A binder for this RNA-binding S4 domain-containing protein from Bacteroidota faced a surface of mixed chemistry. A helix and the neighbouring loops placed nonpolar side chains among glutamates, lysines and an arginine. Covering nonpolar surface is generally favorable, but stripping water from a nearby charge is costly unless the binder offers something in return.

Target sequence: MEFQLNGQEYIQLNDLLKVLSLVGTGGEAKIRILEGEVFLNGEVCQVIRKKLREGDVVQLGEMEILISA

Starting antibody Fv: VH: EVQLVQSGAEVKKPGASVKVSCKASGYTFTDYRIHWVRQAPGQGLEWIGGIIPEYGSAKYRQKFQGRVTMTADTSTSTVYMELSSLRSEDTAVYYCARSKIEFDDETRPIGLDVWGQGTLVTVSS VL: DVQVTQSPSSLSASVGDRVTITCRSSQSLTNDDGYTSLSWYLHKPGKAPQLLIYEASNRFSGVPDRFSGSGSGTDFTLTISSLQPEDFATYYCMQHNQFPYTFGQGTKVEIK

A model of the two together, with the target as the first chain:
């Protein structure tokens, strides 16, 4: 799966999960991130508003998301 | 002044349960995780688990999974840890401690900055 | 799980000595952003542990200048430049990069 920034410099991790409907609410995004369920570039990420830029790879469960321009 | 104040010492028999409280004051309770760490006699520090008080969501070390439950009451700024099916090996001092939730890229990972005074749990037959 | 190993397990030292304790992690604790989730604690019998160093090298508020931390990735060091009477204690490193959080086995600093 790919998410295009479309001129934005970055997207925040919690917002990415909501926009892609991987979570139902911002509260759910926060819980999933804080529980260590999200990986960024192969490493666990627990930063709720982590800025994701072109080339970042986010994994949640079996879903893998490439951030692109 | 930031404080974590724990409930008093407990003496239990094998097979019983214990519930230890940790009352927070002096800070925004929902901005921090609460963790539980224990030290058995002659042993080092051992992380048991942690809870996100706002949501009541908890993670536990695998060896405690199924025996430990952590809960939070935001109206009283209190976290509880209940450990069931106690064994003599569970005799330890139990500490609560807080860690700042990492809200954004500018939040540094500080670790466990404030600790409760500890609660001795003795399990003996 | 991330394993964290301290060395030495114990040491004897005199007031005024320089003390060095090492901590090694089985995985890197320094991410691409440069943040390092390794902290050092002091623990005395009958008292709660106290945070000394966070992010490998930053002194926590109120911690004396004689305590310093260094390292990145997998290898970390706590140094006490001139040991004081109140520094005889057990020292722990802890990784908090991922669950479960893990402590080193501890280093007991005893009076010689």

All structures and binding outcomes described here were computed, and none was measured in an experiment. Residues were numbered sequentially along each chain. Each variant was built on the baseline, the best design up to that point, and its edits were carried forward only if it ranked higher.

Light-chain F99->M, compared with the starting baseline, was predicted to reduce affinity for the target. In CDR-L3, the phenylalanine ring had rested against E35 of the target helix. Methionine is also nonpolar, but it is flexible and lacks a flat face. The variant could not be placed reliably on the target, so loss of ring packing was only a possible explanation.

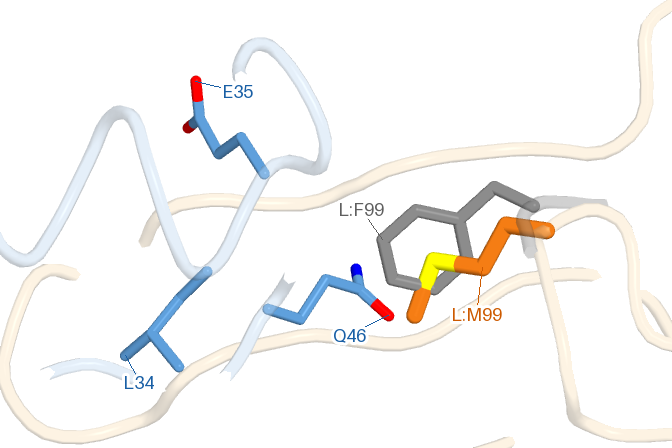
Light-chain F99->M is shown with the old side chain in gray, the new one in orange, and target L34, E35 and Q46 in blue. Here and below, any dashes link polar atoms that lie close in one sampled model; the text goes by what most predictions agree on, which may be fewer bonds.

Carrying heavy-chain F103->L, the binder was expected to bind like the baseline. This CDR-H3 residue had touched target I48 while its backbone hydrogen-bonded to that of target R49. Leucine gave up the I48 contact but kept the hydrogen bond, suggesting that the ring contributed little.

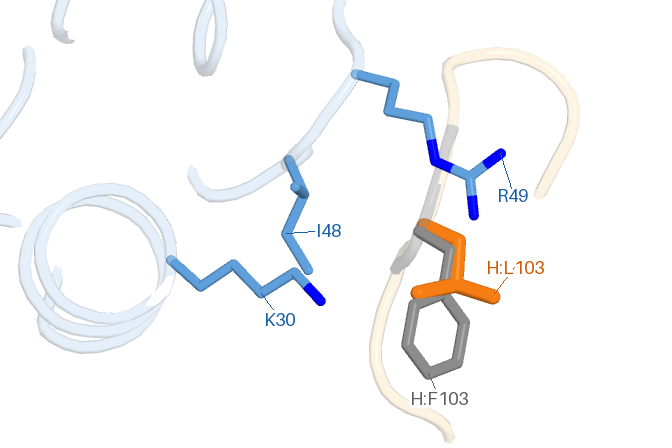
Heavy-chain F103->L is shown with target K30, I48 and R49.

Heavy-chain I101->L + light-chain N97->S was likely a wash. In CDR-H3, leucine covered target L34 as its isomer had, although heavy-chain R33 lost its packing there. In CDR-L3, serine, like asparagine, only grazed target V44 and Q46. Both edits conserved the local chemistry, and neither was retained.

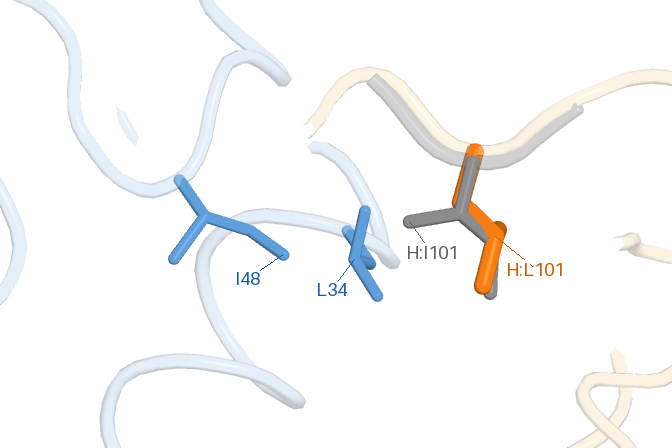
Heavy-chain I101->L is shown with target L34 and I48.

Light-chain D32->S, when placed in the baseline, favorably shifted predicted binding. The CDR-L1 aspartate had held its negative charge close to that of target E43. Serine removed the charge, and its backbone formed a hydrogen bond to E43. Relief of repulsion between the carboxylates was the probable benefit, and this variant became the baseline.

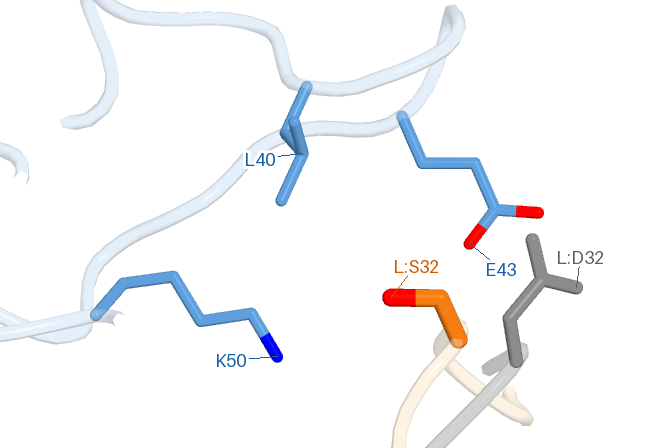
Light-chain D32->S is shown with target L40, E43 and K50.

For the light-chain S32->H variant, the computed verdict was an equivalent binder. Histidine traded the hydrogen bond with target E43 for one to the backbone of target L40, and lay against L40, E43 and C45. The broader contact brought no advantage, which suggested that avoiding a negative charge mattered more here than filling space. Serine stayed.

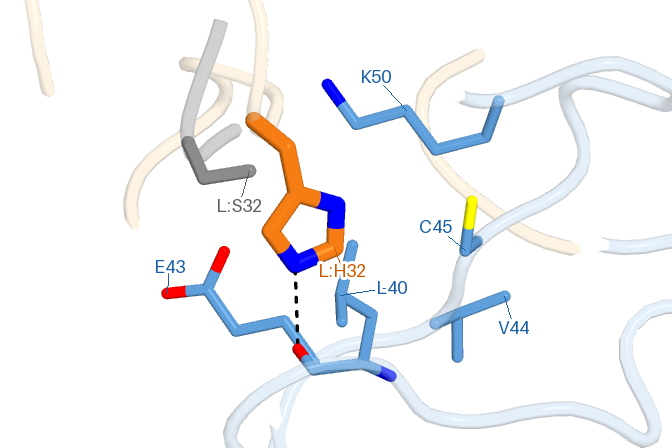
Light-chain S32->H is shown with target L40, E43, V44, C45 and K50.

Heavy-chain R33->L + Y55->F was predicted to enhance affinity greatly over the baseline. In CDR-H1, arginine had leaned on target L34 and hydrogen-bonded to its backbone, whereas leucine made no consistent contact with the target. In CDR-H2, phenylalanine covered target G27, K30 and I31 just as tyrosine had, and nearby heavy-chain I52 gained contact with I31. Removing a charge and a hydroxyl may have made it cheaper to exclude water from the nonpolar face of the helix. Neither edit was tried alone, so the gain could be assigned only to the pair, and both entered the baseline.

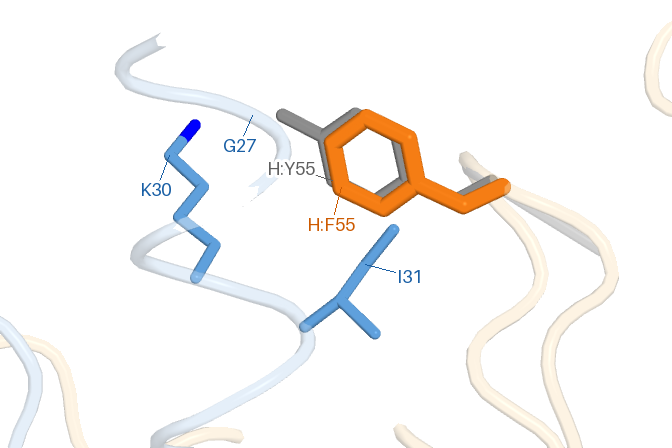
Heavy-chain Y55->F is shown with target G27, K30 and I31.

With heavy-chain E102->L, the binder was modelled as binding better than the baseline. Both residues, at this CDR-H3 position, lay against target V47 and made a main-chain hydrogen bond with target I48. Leucine presumably suited the nonpolar valine better than a charged glutamate did. Elsewhere, light-chain S32 added a hydrogen bond to target E43, while heavy-chain E54 lost a salt bridge with target K30 and heavy-chain F103 lost contact with I48. The edit was carried forward.

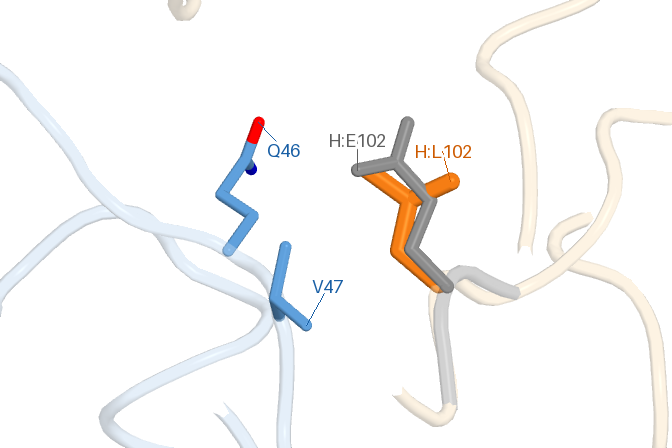
Heavy-chain E102->L is shown with target Q46 and V47.

Heavy-chain F103->V probably made no difference. In this baseline, phenylalanine engaged the target only through its backbone hydrogen bond with R49, which the much smaller valine made as well. The salt bridge between heavy-chain E54 and target K30 returned without evident benefit.

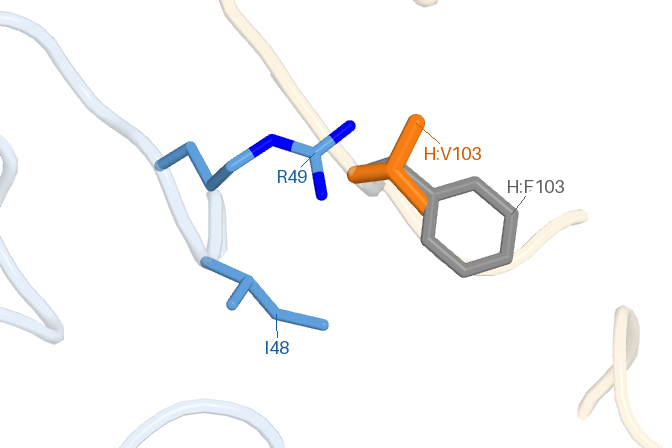
Heavy-chain F103->V is shown with target I48 and R49.

Placing heavy-chain F103->E in the baseline left predicted binding where it was. Glutamate kept the backbone hydrogen bond and added a salt bridge with target R49. An exposed ion pair often barely repays the cost of displacing water and ordering long side chains, which may have been the case here.

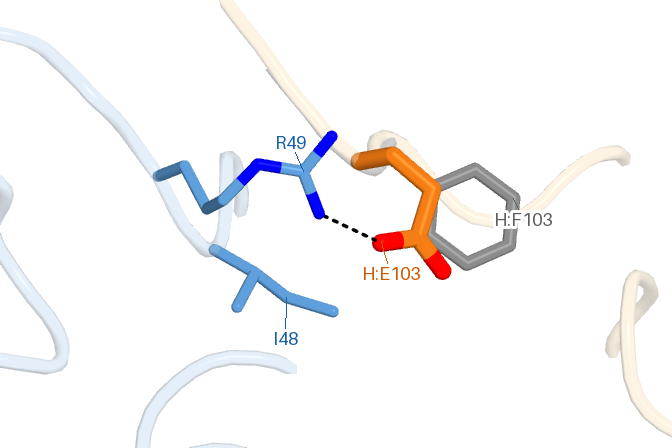
Heavy-chain F103->E is shown with target I48 and R49.

The computed verdict on heavy-chain I52->M + L102->W was a severely impaired binder. In CDR-H2, methionine still reached target I31 and L34 but lost the contact that isoleucine had made with E35. Tryptophan preserved the contacts with target V47 and I48, yet farther along CDR-H3, D104 lost its salt bridge with target R49 and D105 its hydrogen bond to the backbone of target K51. Light-chain Q98 also parted from target V44. Renewed contacts of heavy-chain E54 with target K30 and heavy-chain F103 with target I48 did not compensate. The bulky indole may have displaced the loop, or methionine may have fitted the helix poorly, but the effects could not be separated. Both edits were discarded.

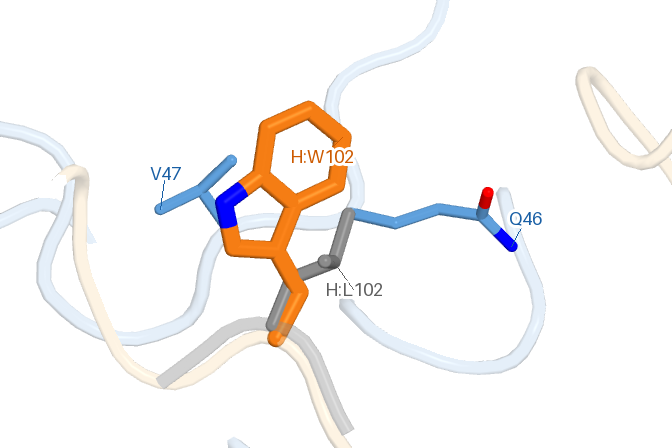
Heavy-chain L102->W is shown with target Q46 and V47.

Light-chain F99->Y was predicted to preserve the affinity of the baseline. Tyrosine kept an aromatic ring against target E35, and light-chain N31 settled against target E43. The added hydroxyl appeared to be tolerated, consistent with the ring being the useful feature.

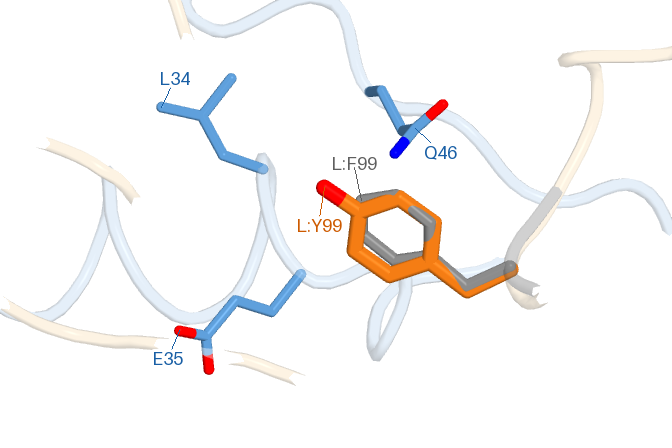
Light-chain F99->Y is shown with target L34, E35 and Q46.

Carrying heavy-chain S57->N + light-chain F99->Y, the binder was expected to match the baseline. In CDR-H2, serine had hydrogen-bonded to target E35, whereas asparagine rested on target I31. Tyrosine again lay against E35. Since the tyrosine edit had been neutral alone, the exchange of a hydrogen bond for packing at position 57 seemed roughly even.

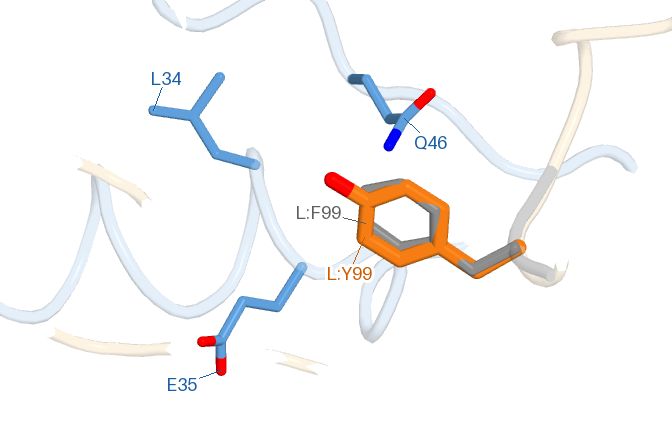
Light-chain F99->Y, one edit of the pair, is shown with target L34, E35 and Q46.

Light-chain N31->G was likely neutral. This CDR-L1 asparagine had only brushed target E43, and glycine did the same. Neighbouring light-chain S32 lost its side-chain hydrogen bond to E43, so neither that bond nor the asparagine side chain appeared essential.

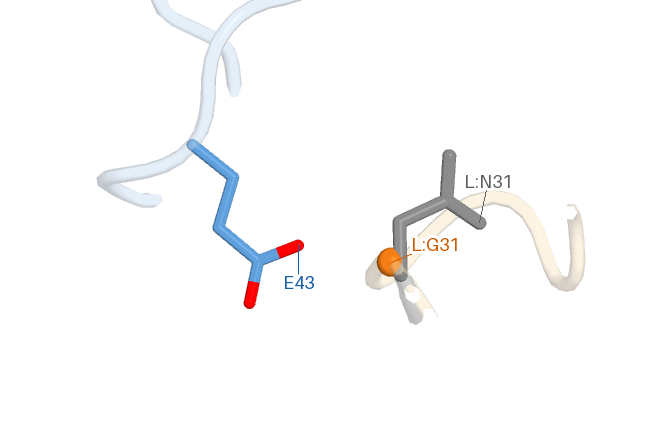
Light-chain N31->G is shown with target E43.

Heavy-chain D105->E + light-chain S32->N, introduced into the baseline, did not shift modelled binding. The longer CDR-H3 acid kept the packing and salt bridge with target K50 and the hydrogen bond to the backbone of target K51, and now also leaned on K51. Asparagine retained only the backbone hydrogen bond to target E43. The pair preserved an acid beside the lysine and a neutral residue beside the glutamate, which plausibly accounted for the tie.

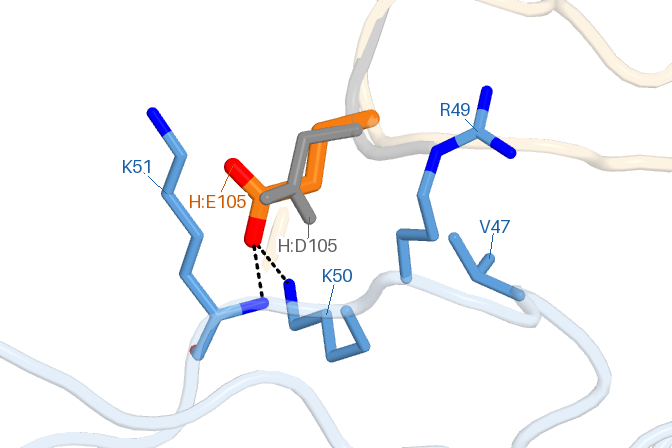
Heavy-chain D105->E is shown with target V47, R49, K50 and K51.

For light-chain F99->S, the prediction was a greatly impaired binder. Serine scarcely reached target E35, where the ring had lain. Heavy-chain I52 also lost contact with E35, heavy-chain D105 lost its hydrogen bond to target K51, and light-chain S32 lost its side-chain bond to target E43 while gaining contact with target L40. Taken with the methionine and tyrosine variants, these scattered changes suggested that an aromatic ring here helped seat both chains. Phenylalanine stayed.

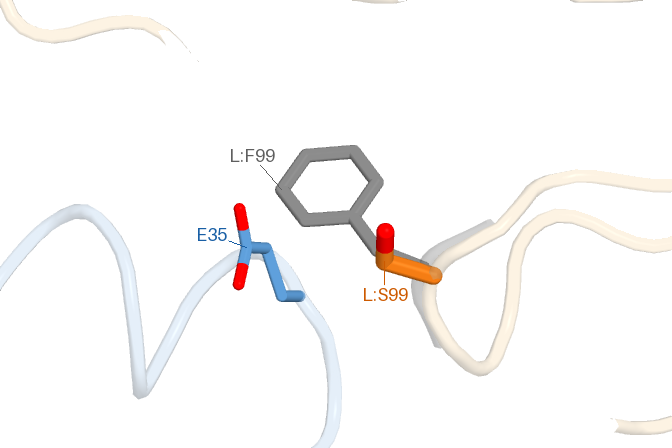
Light-chain F99->S is shown with target E35, with the old binder laid onto the new pose.

Heavy-chain F103->I, compared with the baseline, was predicted to maintain affinity. Isoleucine kept the backbone hydrogen bond with target R49 and added packing against I48 and R49. Heavy-chain D104 lost its salt bridge with R49 as heavy-chain E54 regained one with target K30. These changes were apparently either small or offsetting.

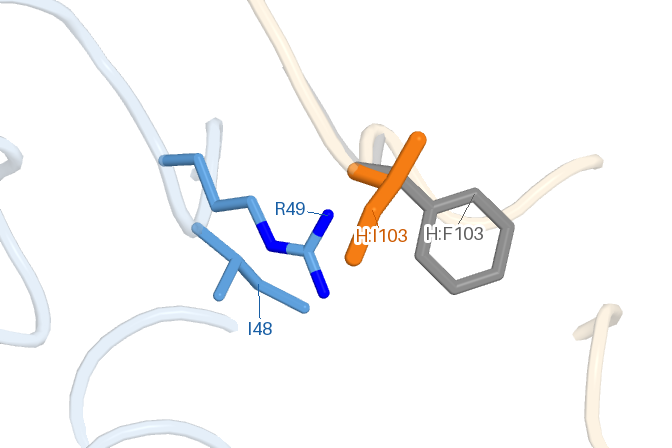
Heavy-chain F103->I is shown with target I48 and R49.

With light-chain N97->F, the binder was computed to bind much as the baseline did. Asparagine had skimmed target V44 and Q46, whereas the ring lay against target E43, and light-chain S32 lost its hydrogen bonding to that glutamate. The new packing may simply have replaced the polar contacts, and the edit was not kept.

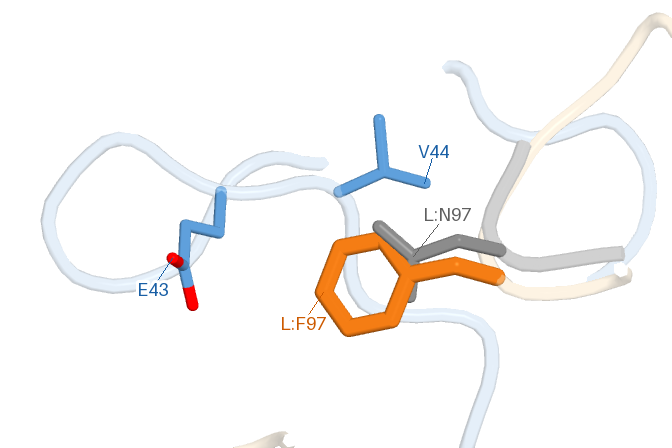
Light-chain N97->F is shown with target E43 and V44.

Heavy-chain F103->L, this time in the current baseline, was likely a wash again. Leucine held the backbone hydrogen bond and rested against target R49, while heavy-chain D104 lost its salt bridge to that arginine. Every residue tried at position 103 had kept the same main-chain bond, which probably explained the position's tolerance.

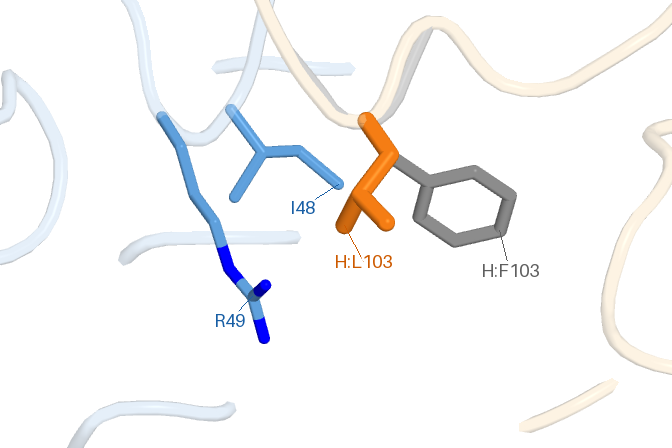
Heavy-chain F103->L is shown with target I48 and R49.

The best design overall carried light-chain D32->S + heavy-chain R33->L + heavy-chain Y55->F + heavy-chain E102->L. It was predicted to bind far better than the starting antibody, and its interface was modelled with confidence.

Final sequence: VH: EVQLVQSGAEVKKPGASVKVSCKASGYTFTDYLIHWVRQAPGQGLEWIGGIIPEFGSAKYRQKFQGRVTMTADTSTSTVYMELSSLRSEDTAVYYCARSKILFDDETRPIGLDVWGQGTLVTVSS VL: DVQVTQSPSSLSASVGDRVTITCRSSQSLTNSDGYTSLSWYLHKPGKAPQLLIYEASNRFSGVPDRFSGSGSGTDFTLTISSLQPEDFATYYCMQHNQFPYTFGQGTKVEIK

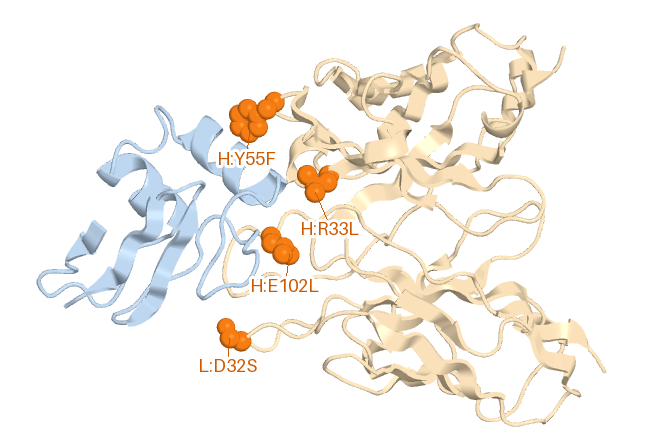
The whole final complex is shown with the target in pale blue, the binder in pale orange, and the side chains that differ from the start as orange spheres.

Against the target helix, the predictions favored a largely nonpolar heavy-chain surface: F55 over target G27, K30 and I31, I52 across target I31, L34 and E35, and isoleucine or leucine at 101 on L34. Heavy-chain L33 and F55 together were much preferred to arginine and tyrosine. Target E35, also met by heavy-chain S57 and K59, called for an aromatic ring at light-chain 99, either phenylalanine or tyrosine.

Along the target loop, the predictions favored leucine at heavy-chain 102 against target V47, with the backbones of heavy-chain 102 and 103 bonded to target I48 and R49. The side chain at 103 could vary widely. Light-chain Y35 and Q98 covered target V47 and V44, respectively. Acids at heavy-chain 105 and light-chain 33 paired with target K50, while the bridge from heavy-chain D104 to target R49 could be lost in otherwise equivalent variants. Beside target E43, light-chain 32 was best left uncharged.

The features to avoid, by the same predictions, were an acid at light-chain 32 or heavy-chain 102, a small or flexible replacement for the ring at light-chain 99, and the combination of methionine at heavy-chain 52 with tryptophan at 102. Extra contacts alone seldom helped, and the predicted gains came with edits that removed charge or polarity from places where it appeared poorly matched to the target.